Redesigning a Minibinder for a DUF2442 Domain-Containing Protein

Target, a DUF2442 domain-containing protein from Hyphomicrobiales: MGAGSSPRVRGELGKTPLARDPDEDRAVAVTPPVSAVAPWRLVAVEAVGETDLKVRFVDGLEGLVHMRDLIWSAKPGVFGALRDPAVFGRVYLERGAVTWPGEIDLAPNAMHDEIARNGYWTLR

Starting binder, 66 residues: SIKEFIKEVANKFLNGEITLDEAFNMIKNASRGLPRGFLEAFIEVADEYQSPEVEELYWKFRRYIQ

Structure prediction before any mutation:
Amino acid sequence: MGAGSSPRVRGELGKTPLARDPDEDRAVAVTPPVSAVAPWRLVAVEAVGETDLKVRFVDGLEGLVHMRDLIWSAKPGVFGALRDPAVFGRVYLERGAVTWPGEIDLAPNAMHDEIARNGYWTLR
Amino acid sequence: SIKEFIKEVANKFLNGEITLDEAFNMIKNASRGLPRGFLEAFIEVADEYQSPEVEELYWKFRRYIQ
């Protein structure tokens, strides 16, 4: 009987549960920050409904981002593509910033400033 | 070159010679007529510098372009 008493690194352990299907489509985990990382870099984002985001920054700040008014405005610019909920739900993090396919992103420093001040950021 | 201009502005900002707003305005004014070229060059500069201050300047410019 193999008495491997180093169960710390049992072969098939390591990481076990990655099976959170509904939430995994919306959120992206990001590695912890290193010393040169700006405090406003994001480490998590999750789509909430069709036009909102829940975010967490490397410094631990969390908040909501409300995009409905921007997305459905008369002149949404690049954000008009997010009117399709399937596109909005493909949000991810790139370079510590909220990003969507199609070169659509949000400035993380402005987001951090607004959430730190108000607890949320409403884009228009 | 666009990239060298952005580096010169970034260095002045990092050295405390100019403020964030001054650095942004210099880049904004130079980018007229060629904003996408400046954006592409700025991404390269930000990647090279790996500096929170230069990232802040970049996102201020990116938000302006967007």

The site combined charged target residues (Arg41, Arg95, Glu103 and Asp105) with nonpolar surfaces around Trp40, Val78 and Ala107. The binder faced it with helices 3 and 4 and its C-terminal residue. None of these binders was made or assayed, and all structures and binding effects are computed predictions. Each step altered the incumbent, the best design up to that point, and was compared with it.

1. Binder Ala46, which grazed target Arg95 from helix 3, was changed to Val, and Arg63, in helix 4 without a steady contact, to Met. The pair was predicted to stabilize the complex and was kept. Val46 made no lasting contact, but Met63 packed on target Asp105 and Ala107, and binder Trp59 reached target Trp40. Methionine's flexible, nonpolar chain probably suited the surface at Ala107.

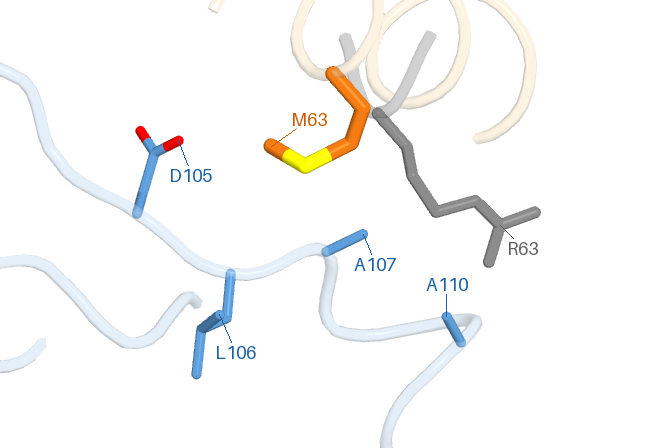
Arg63 to Met near target Asp105, Leu106 and Ala107, with the old side chain gray, the new orange and target residues blue. Dashes in these pictures mark polar contacts in a single prediction; the discussion ignores those that don't recur across predictions.

2. Asp47 to Glu in helix 3 accompanied Glu55 to Lys in helix 4. Asp47 had formed a salt bridge with target Arg95, while Glu55 had bridged to target Arg41 and packed on Trp40. Predicted affinity decreased sharply, and the pair was discarded. No reliable binding mode emerged. Glu47 preserved its charge, so the likelier cause was a positive lysine facing Arg41.

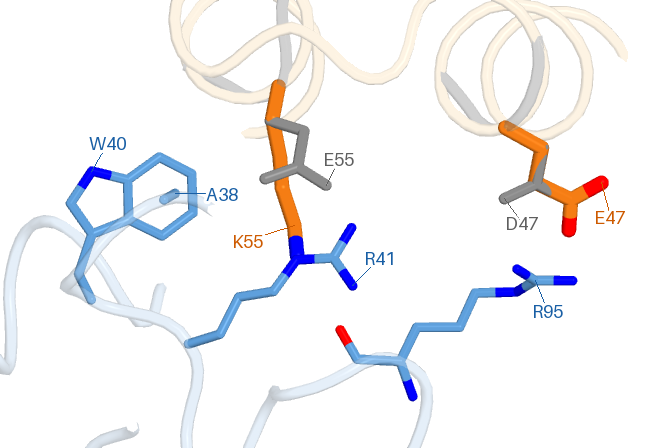
Glu55 to Lys and Asp47 to Glu, overlaid on the incumbent's pose near target Arg41 and Arg95.

3. Ile43, packed against target Arg95 from helix 3, became Gln. Arg62 in helix 4, which formed a salt bridge with target Asp105 and a hydrogen bond to the Glu103 backbone, became Met. The variant was predicted to bind far more weakly and was dropped. Its placement was uncertain. Methionine could supply neither polar interaction, though lost packing at position 43 may also have mattered.

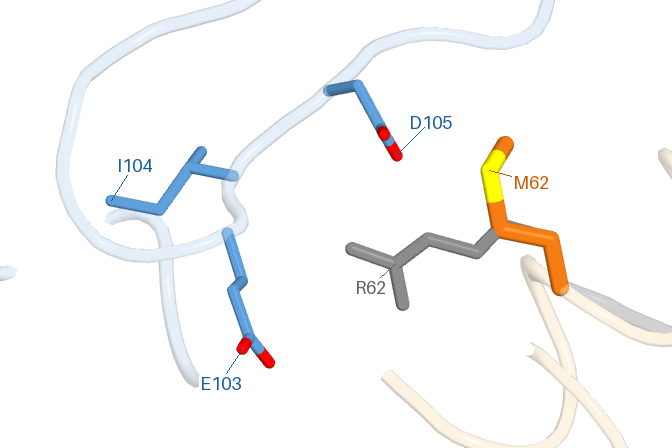
Arg62 to Met, overlaid on the incumbent's pose near target Glu103 and Asp105.

4. Arg62 to Lys was paired with Met63 to Arg, altering the residues that met target Glu103, Asp105 and Ala107. Predicted affinity decreased, so the incumbent stayed. Lys62 kept the salt bridge but missed the backbone hydrogen bond, and Arg63 touched only Ala107. Binder Gln66 gained a hydrogen bond to Asp105, while Trp59 lost target Trp40. Either change could have been responsible.

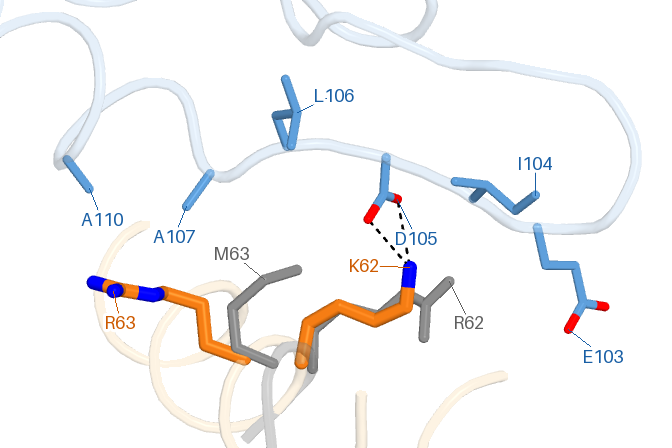
Arg62 to Lys and Met63 to Arg near target Glu103, Asp105 and Ala107.

5. Arg36 in helix 3, salt-bridged to target Glu103, became Lys, and Glu55, the partner of target Trp40 and Arg41, became Val. These changes were predicted to destabilize the complex severely and were rejected. The binder could not be placed reliably. Lysine retained a positive charge, whereas valine could not pair with Arg41, which cast more suspicion on position 55.

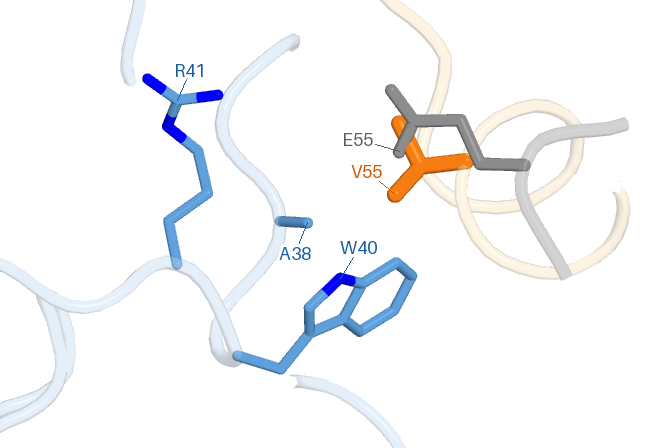
Glu55 to Val near target Trp40 and Arg41.

6. Glu55 to Ala and Arg62 to Gln replaced the salt-bridge partners of target Arg41 and Asp105. The result was a large decrease in predicted affinity, and neither was retained. No dependable model of the complex was obtained. Neutralizing both residues probably removed two anchors from helix 4 at once.

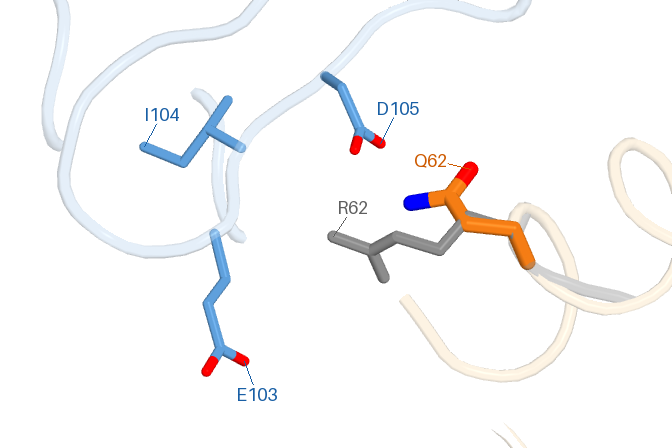
Arg62 to Gln, overlaid on the incumbent's pose near target Glu103 and Asp105.

7. Lys60, in helix 4 with no steady target contact, became Gly, and Met63, packed on target Asp105 and Ala107, became Arg. This design was predicted to bind more weakly and was set aside. Gly60 made no lasting contact, and Arg63 again touched only Ala107, with Gln66 again bonding to Asp105. The echo of step 4 suggested a preference for methionine, although glycine may also have loosened the helix.

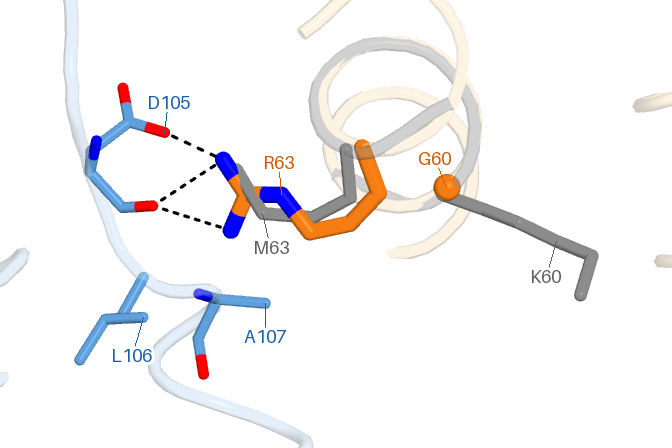
Met63 to Arg and Lys60 to Gly near target Asp105 and Ala107, with the old binder overlaid on the new pose.

8. Arg62, the partner of target Glu103 and Asp105, became Ile. The terminal Gln66, which packed on target Val78 and hydrogen-bonded to the Asp105 backbone, became Lys. Predicted affinity fell steeply, and the incumbent stood. The position of the binder was unresolved. Isoleucine could not form a salt bridge, and lysine lacked glutamine's ability both to donate and to accept hydrogen bonds.

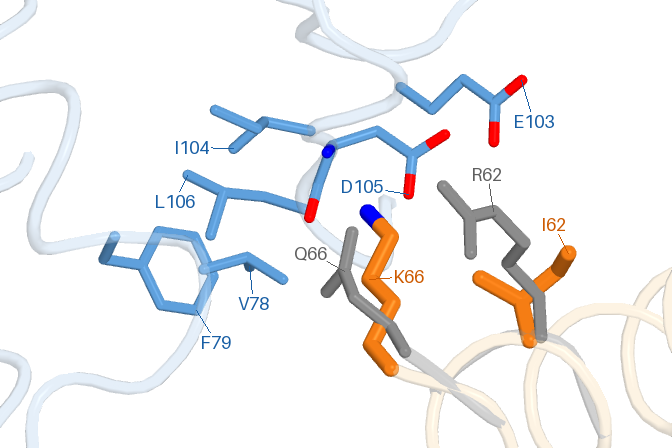
Gln66 to Lys and Arg62 to Ile, overlaid on the incumbent's pose near target Val78, Glu103 and Asp105.

9. Pro52, resting on target Ala38 at the start of helix 4, became Asp, while Gln66, against target Val78 and Asp105, became Lys. The pair was predicted to destabilize the complex greatly and was abandoned. No convincing arrangement was found. A charge against nonpolar Ala38, the loss of the terminal amide, or both could explain this.

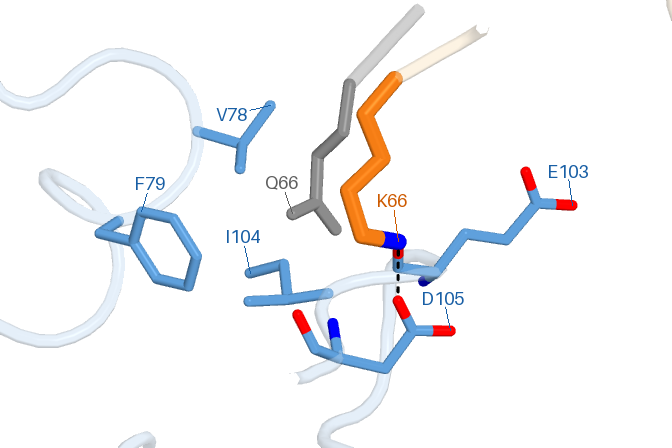
Gln66 to Lys near target Val78, Phe79 and Asp105.

10. Arg62 to Asn and Gln66 to Gly altered two residues that bonded to target Asp105, one at its side chain and one at its backbone. Much weaker binding was predicted, and the variant was discarded. It had no well-defined placement. Asparagine was short and neutral, and glycine had no side chain, so this end of the binder probably lost its hold.

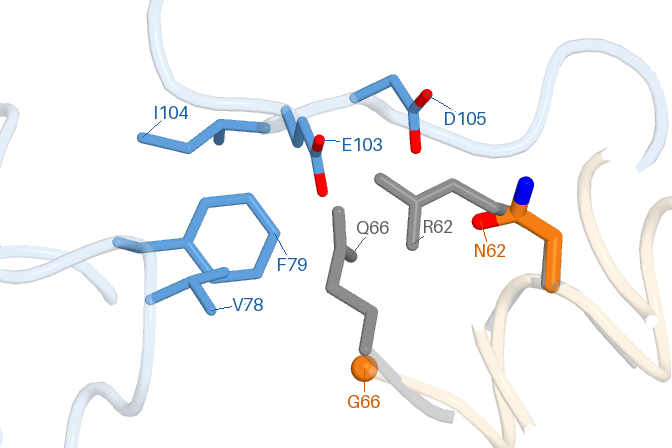
Gln66 to Gly and Arg62 to Asn, overlaid on the incumbent's pose near target Val78 and Asp105.

11. Pro52, on target Ala38, became Ile, and Arg62, at target Glu103 and Asp105, became Lys. Predicted affinity increased greatly, making this the incumbent. Ile52 packed on target Ala36, Val37, Ala38 and Trp40, while Lys62 kept both of arginine's polar interactions and packed on Asp105. Binder Glu56 reached target Asn109, Trp59 exchanged target Trp40 for Leu106, and Gln66 formed a backbone-to-backbone hydrogen bond with target Val78. Broader nonpolar packing by isoleucine was a plausible cause, but it was not tested alone.

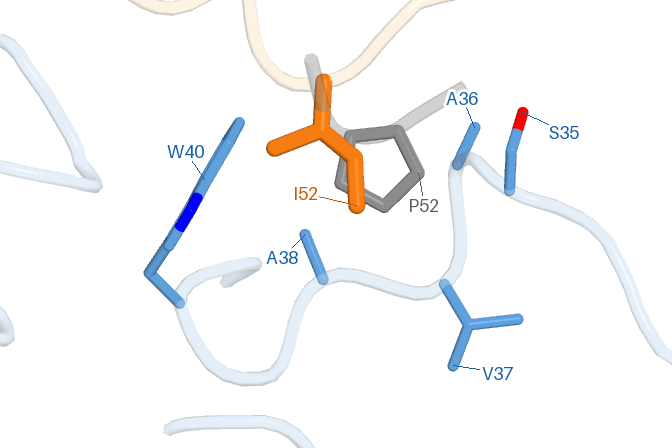
Pro52 to Ile near target Ala36, Val37, Ala38 and Trp40.

12. Leu20 in helix 2 became Lys, and Leu39 in helix 3 became Val; neither leucine had steadily touched the target. The variant was predicted to bind more tightly and became the incumbent. The new residues made no steady contact either, so the contacts did not explain the gain.

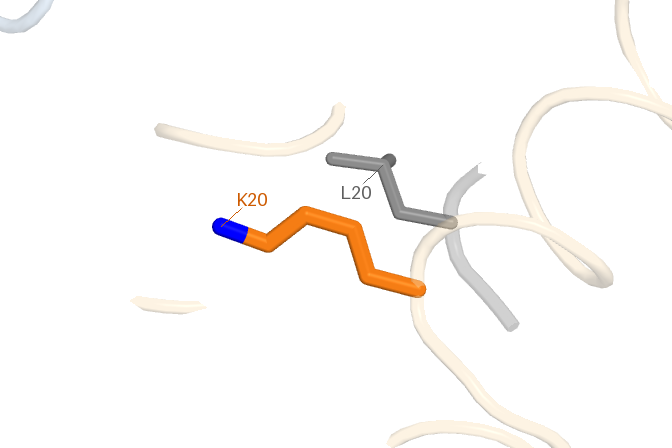
Leu20 to Lys, with no target residue close enough to be drawn.

13. Ser51, a loop residue without a steady contact, became Gly, and Glu55, against target Trp40 and Arg41, became Asp. Predicted affinity decreased markedly, and both changes were dropped. No trustworthy binding mode remained. Aspartate kept the charge but may have been too short to serve both partners; glycine may also have made the loop before helix 4 too flexible.

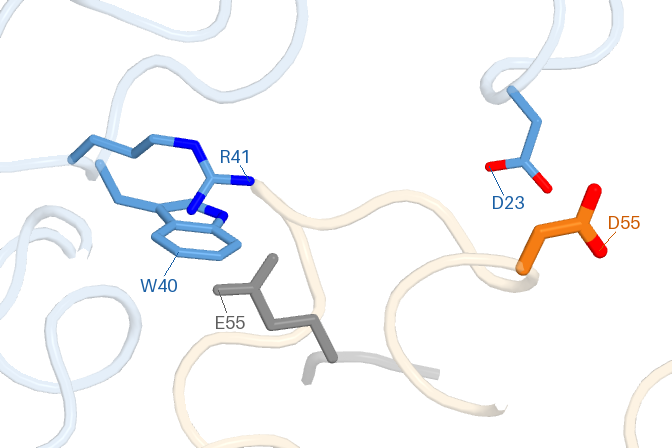
Glu55 to Asp, overlaid on the incumbent's pose near target Trp40 and Arg41.

14. Ile52, packed on target Ala38 and Trp40, became Val. Glu56 in helix 4, which hydrogen-bonded to Trp40 and packed on it and target Asn109, became Lys. Predicted affinity was essentially unchanged, and the incumbent was retained. Val52 only brushed Trp40, and Lys56 kept the packing without the hydrogen bond. Either the lost contacts mattered little or the two changes offset each other.

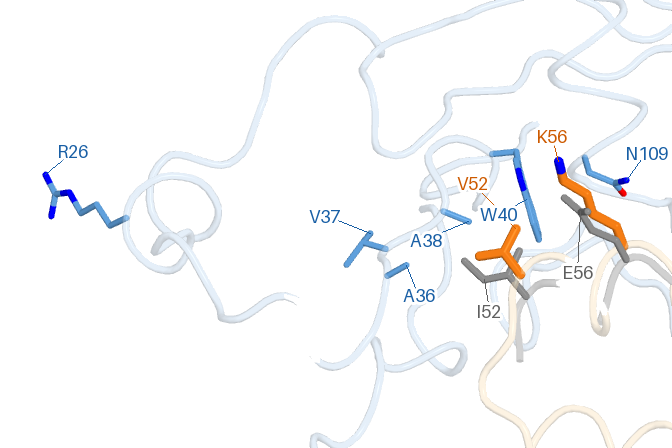
Ile52 to Val and Glu56 to Lys near target Ala38, Trp40 and Asn109.

15. Gln50, in the loop before helix 4 with no steady contact, became Arg, as did Glu56, the neighbor of target Trp40 and Asn109. The pair was predicted to destabilize the complex and was not kept. Arg50 skimmed target Gly14, Lys15, Val34 and Ser35, and Arg56 retained only packing on Trp40. The binder shifted: Met63 gained target Asp105, but Trp59 lost target Leu106, and Gln66 lost target Phe79 and its backbone bond to Val78. Since lysine had seemed tolerable at 56, arginine's bulk at either position may have caused the shift.

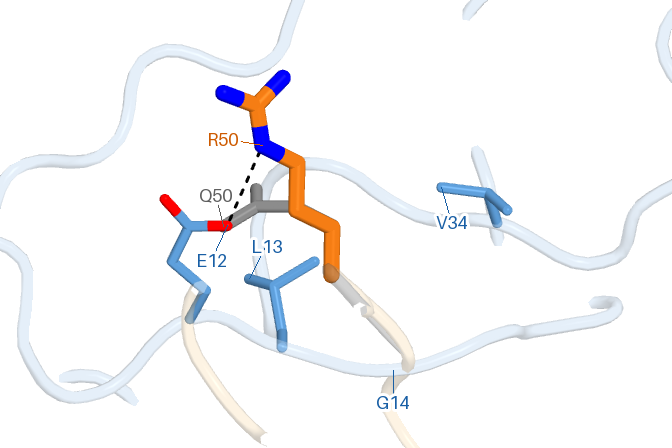
Gln50 to Arg near target Gly14 and Val34, with the old binder overlaid on the new pose.

16. Arg36 to Ile and Glu55 to Lys replaced the salt-bridge partners of target Glu103 and Arg41. Far weaker binding was predicted, leaving the incumbent in place. The complex could not be modelled with confidence. Isoleucine left Glu103 without its bridge, and lysine probably repelled Arg41.

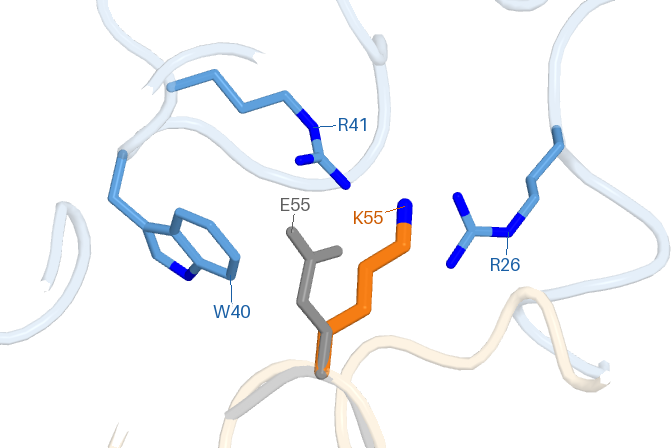
Glu55 to Lys, overlaid on the incumbent's pose near target Trp40 and Arg41.

17. Gln50, lacking a steady contact, became Arg, and Gln66 became Glu. Gln66 had packed on target Val78 and Phe79 and hydrogen-bonded to the Val78 backbone and to both the backbone and side chain of Asp105. Predicted affinity dropped substantially, and the variant was rejected. Arg50 merely grazed target Ser35. Glu66 kept only the Val78 packing and the Asp105 backbone bond, and set its negative charge beside that of Asp105. Repulsion was a likely cause, though Arg50 may have contributed.

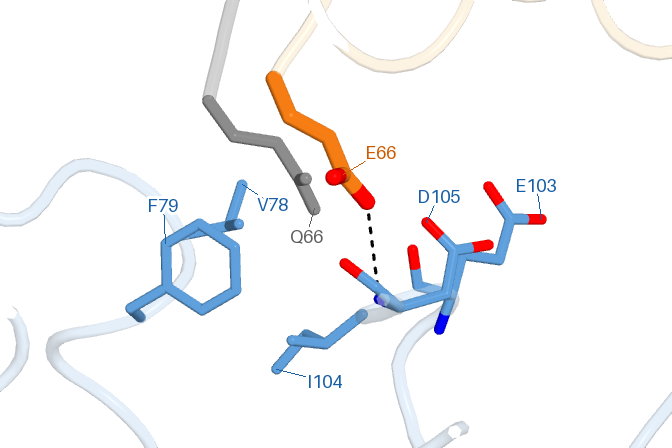
Gln66 to Glu near target Val78, Phe79 and Asp105.

The best design overall came from step 12: SIKEFIKEVANKFLNGEITKDEAFNMIKNASRGLPRGFVEAFIEVVDEYQSIEVEELYWKFKMYIQ

It carried Leu20 to Lys, Leu39 to Val, Ala46 to Val, Pro52 to Ile, Arg62 to Lys and Arg63 to Met. Its interface was modelled with confidence, and it was predicted to bind far more tightly than the starting binder.

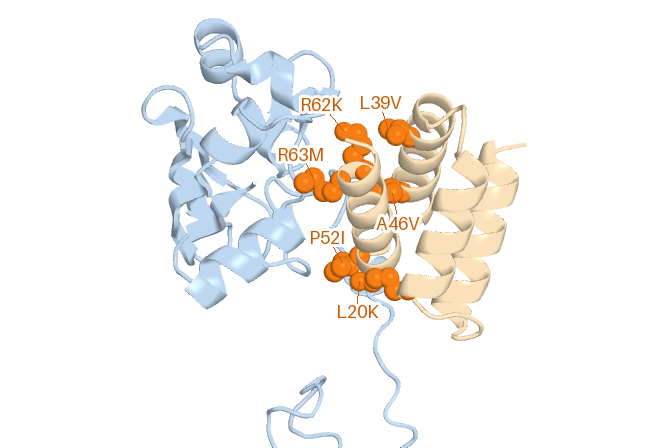
The final complex, with the target pale blue, the binder pale orange and side chains that differ from the start as orange spheres.

The predictions favored an interface carried mainly by helix 4 and the terminus, with the caveat that every change was tested in a pair. The polar anchors were Glu55 for target Arg41, lysine or arginine at 62 for target Asp105, and a neutral amide at 66 between target Val78 and Asp105. Binder Arg36 and Asp47 added salt bridges to target Glu103 and Arg95.

Nonpolar side chains were favored among these anchors: isoleucine, or perhaps valine, at 52 by target Trp40, and methionine at 63 on target Leu106 and Ala107. Binder Trp59, never varied, covered target Ala97 and Asp105 through Pro108. Position 56 accepted glutamate and apparently lysine. The predictions argued against shortening, neutralizing or reversing the charge of Glu55, removing the positive charge at 62, or placing a charged residue or glycine at 66, and less firmly against aspartate at 52 and arginine at 50, 56 or 63.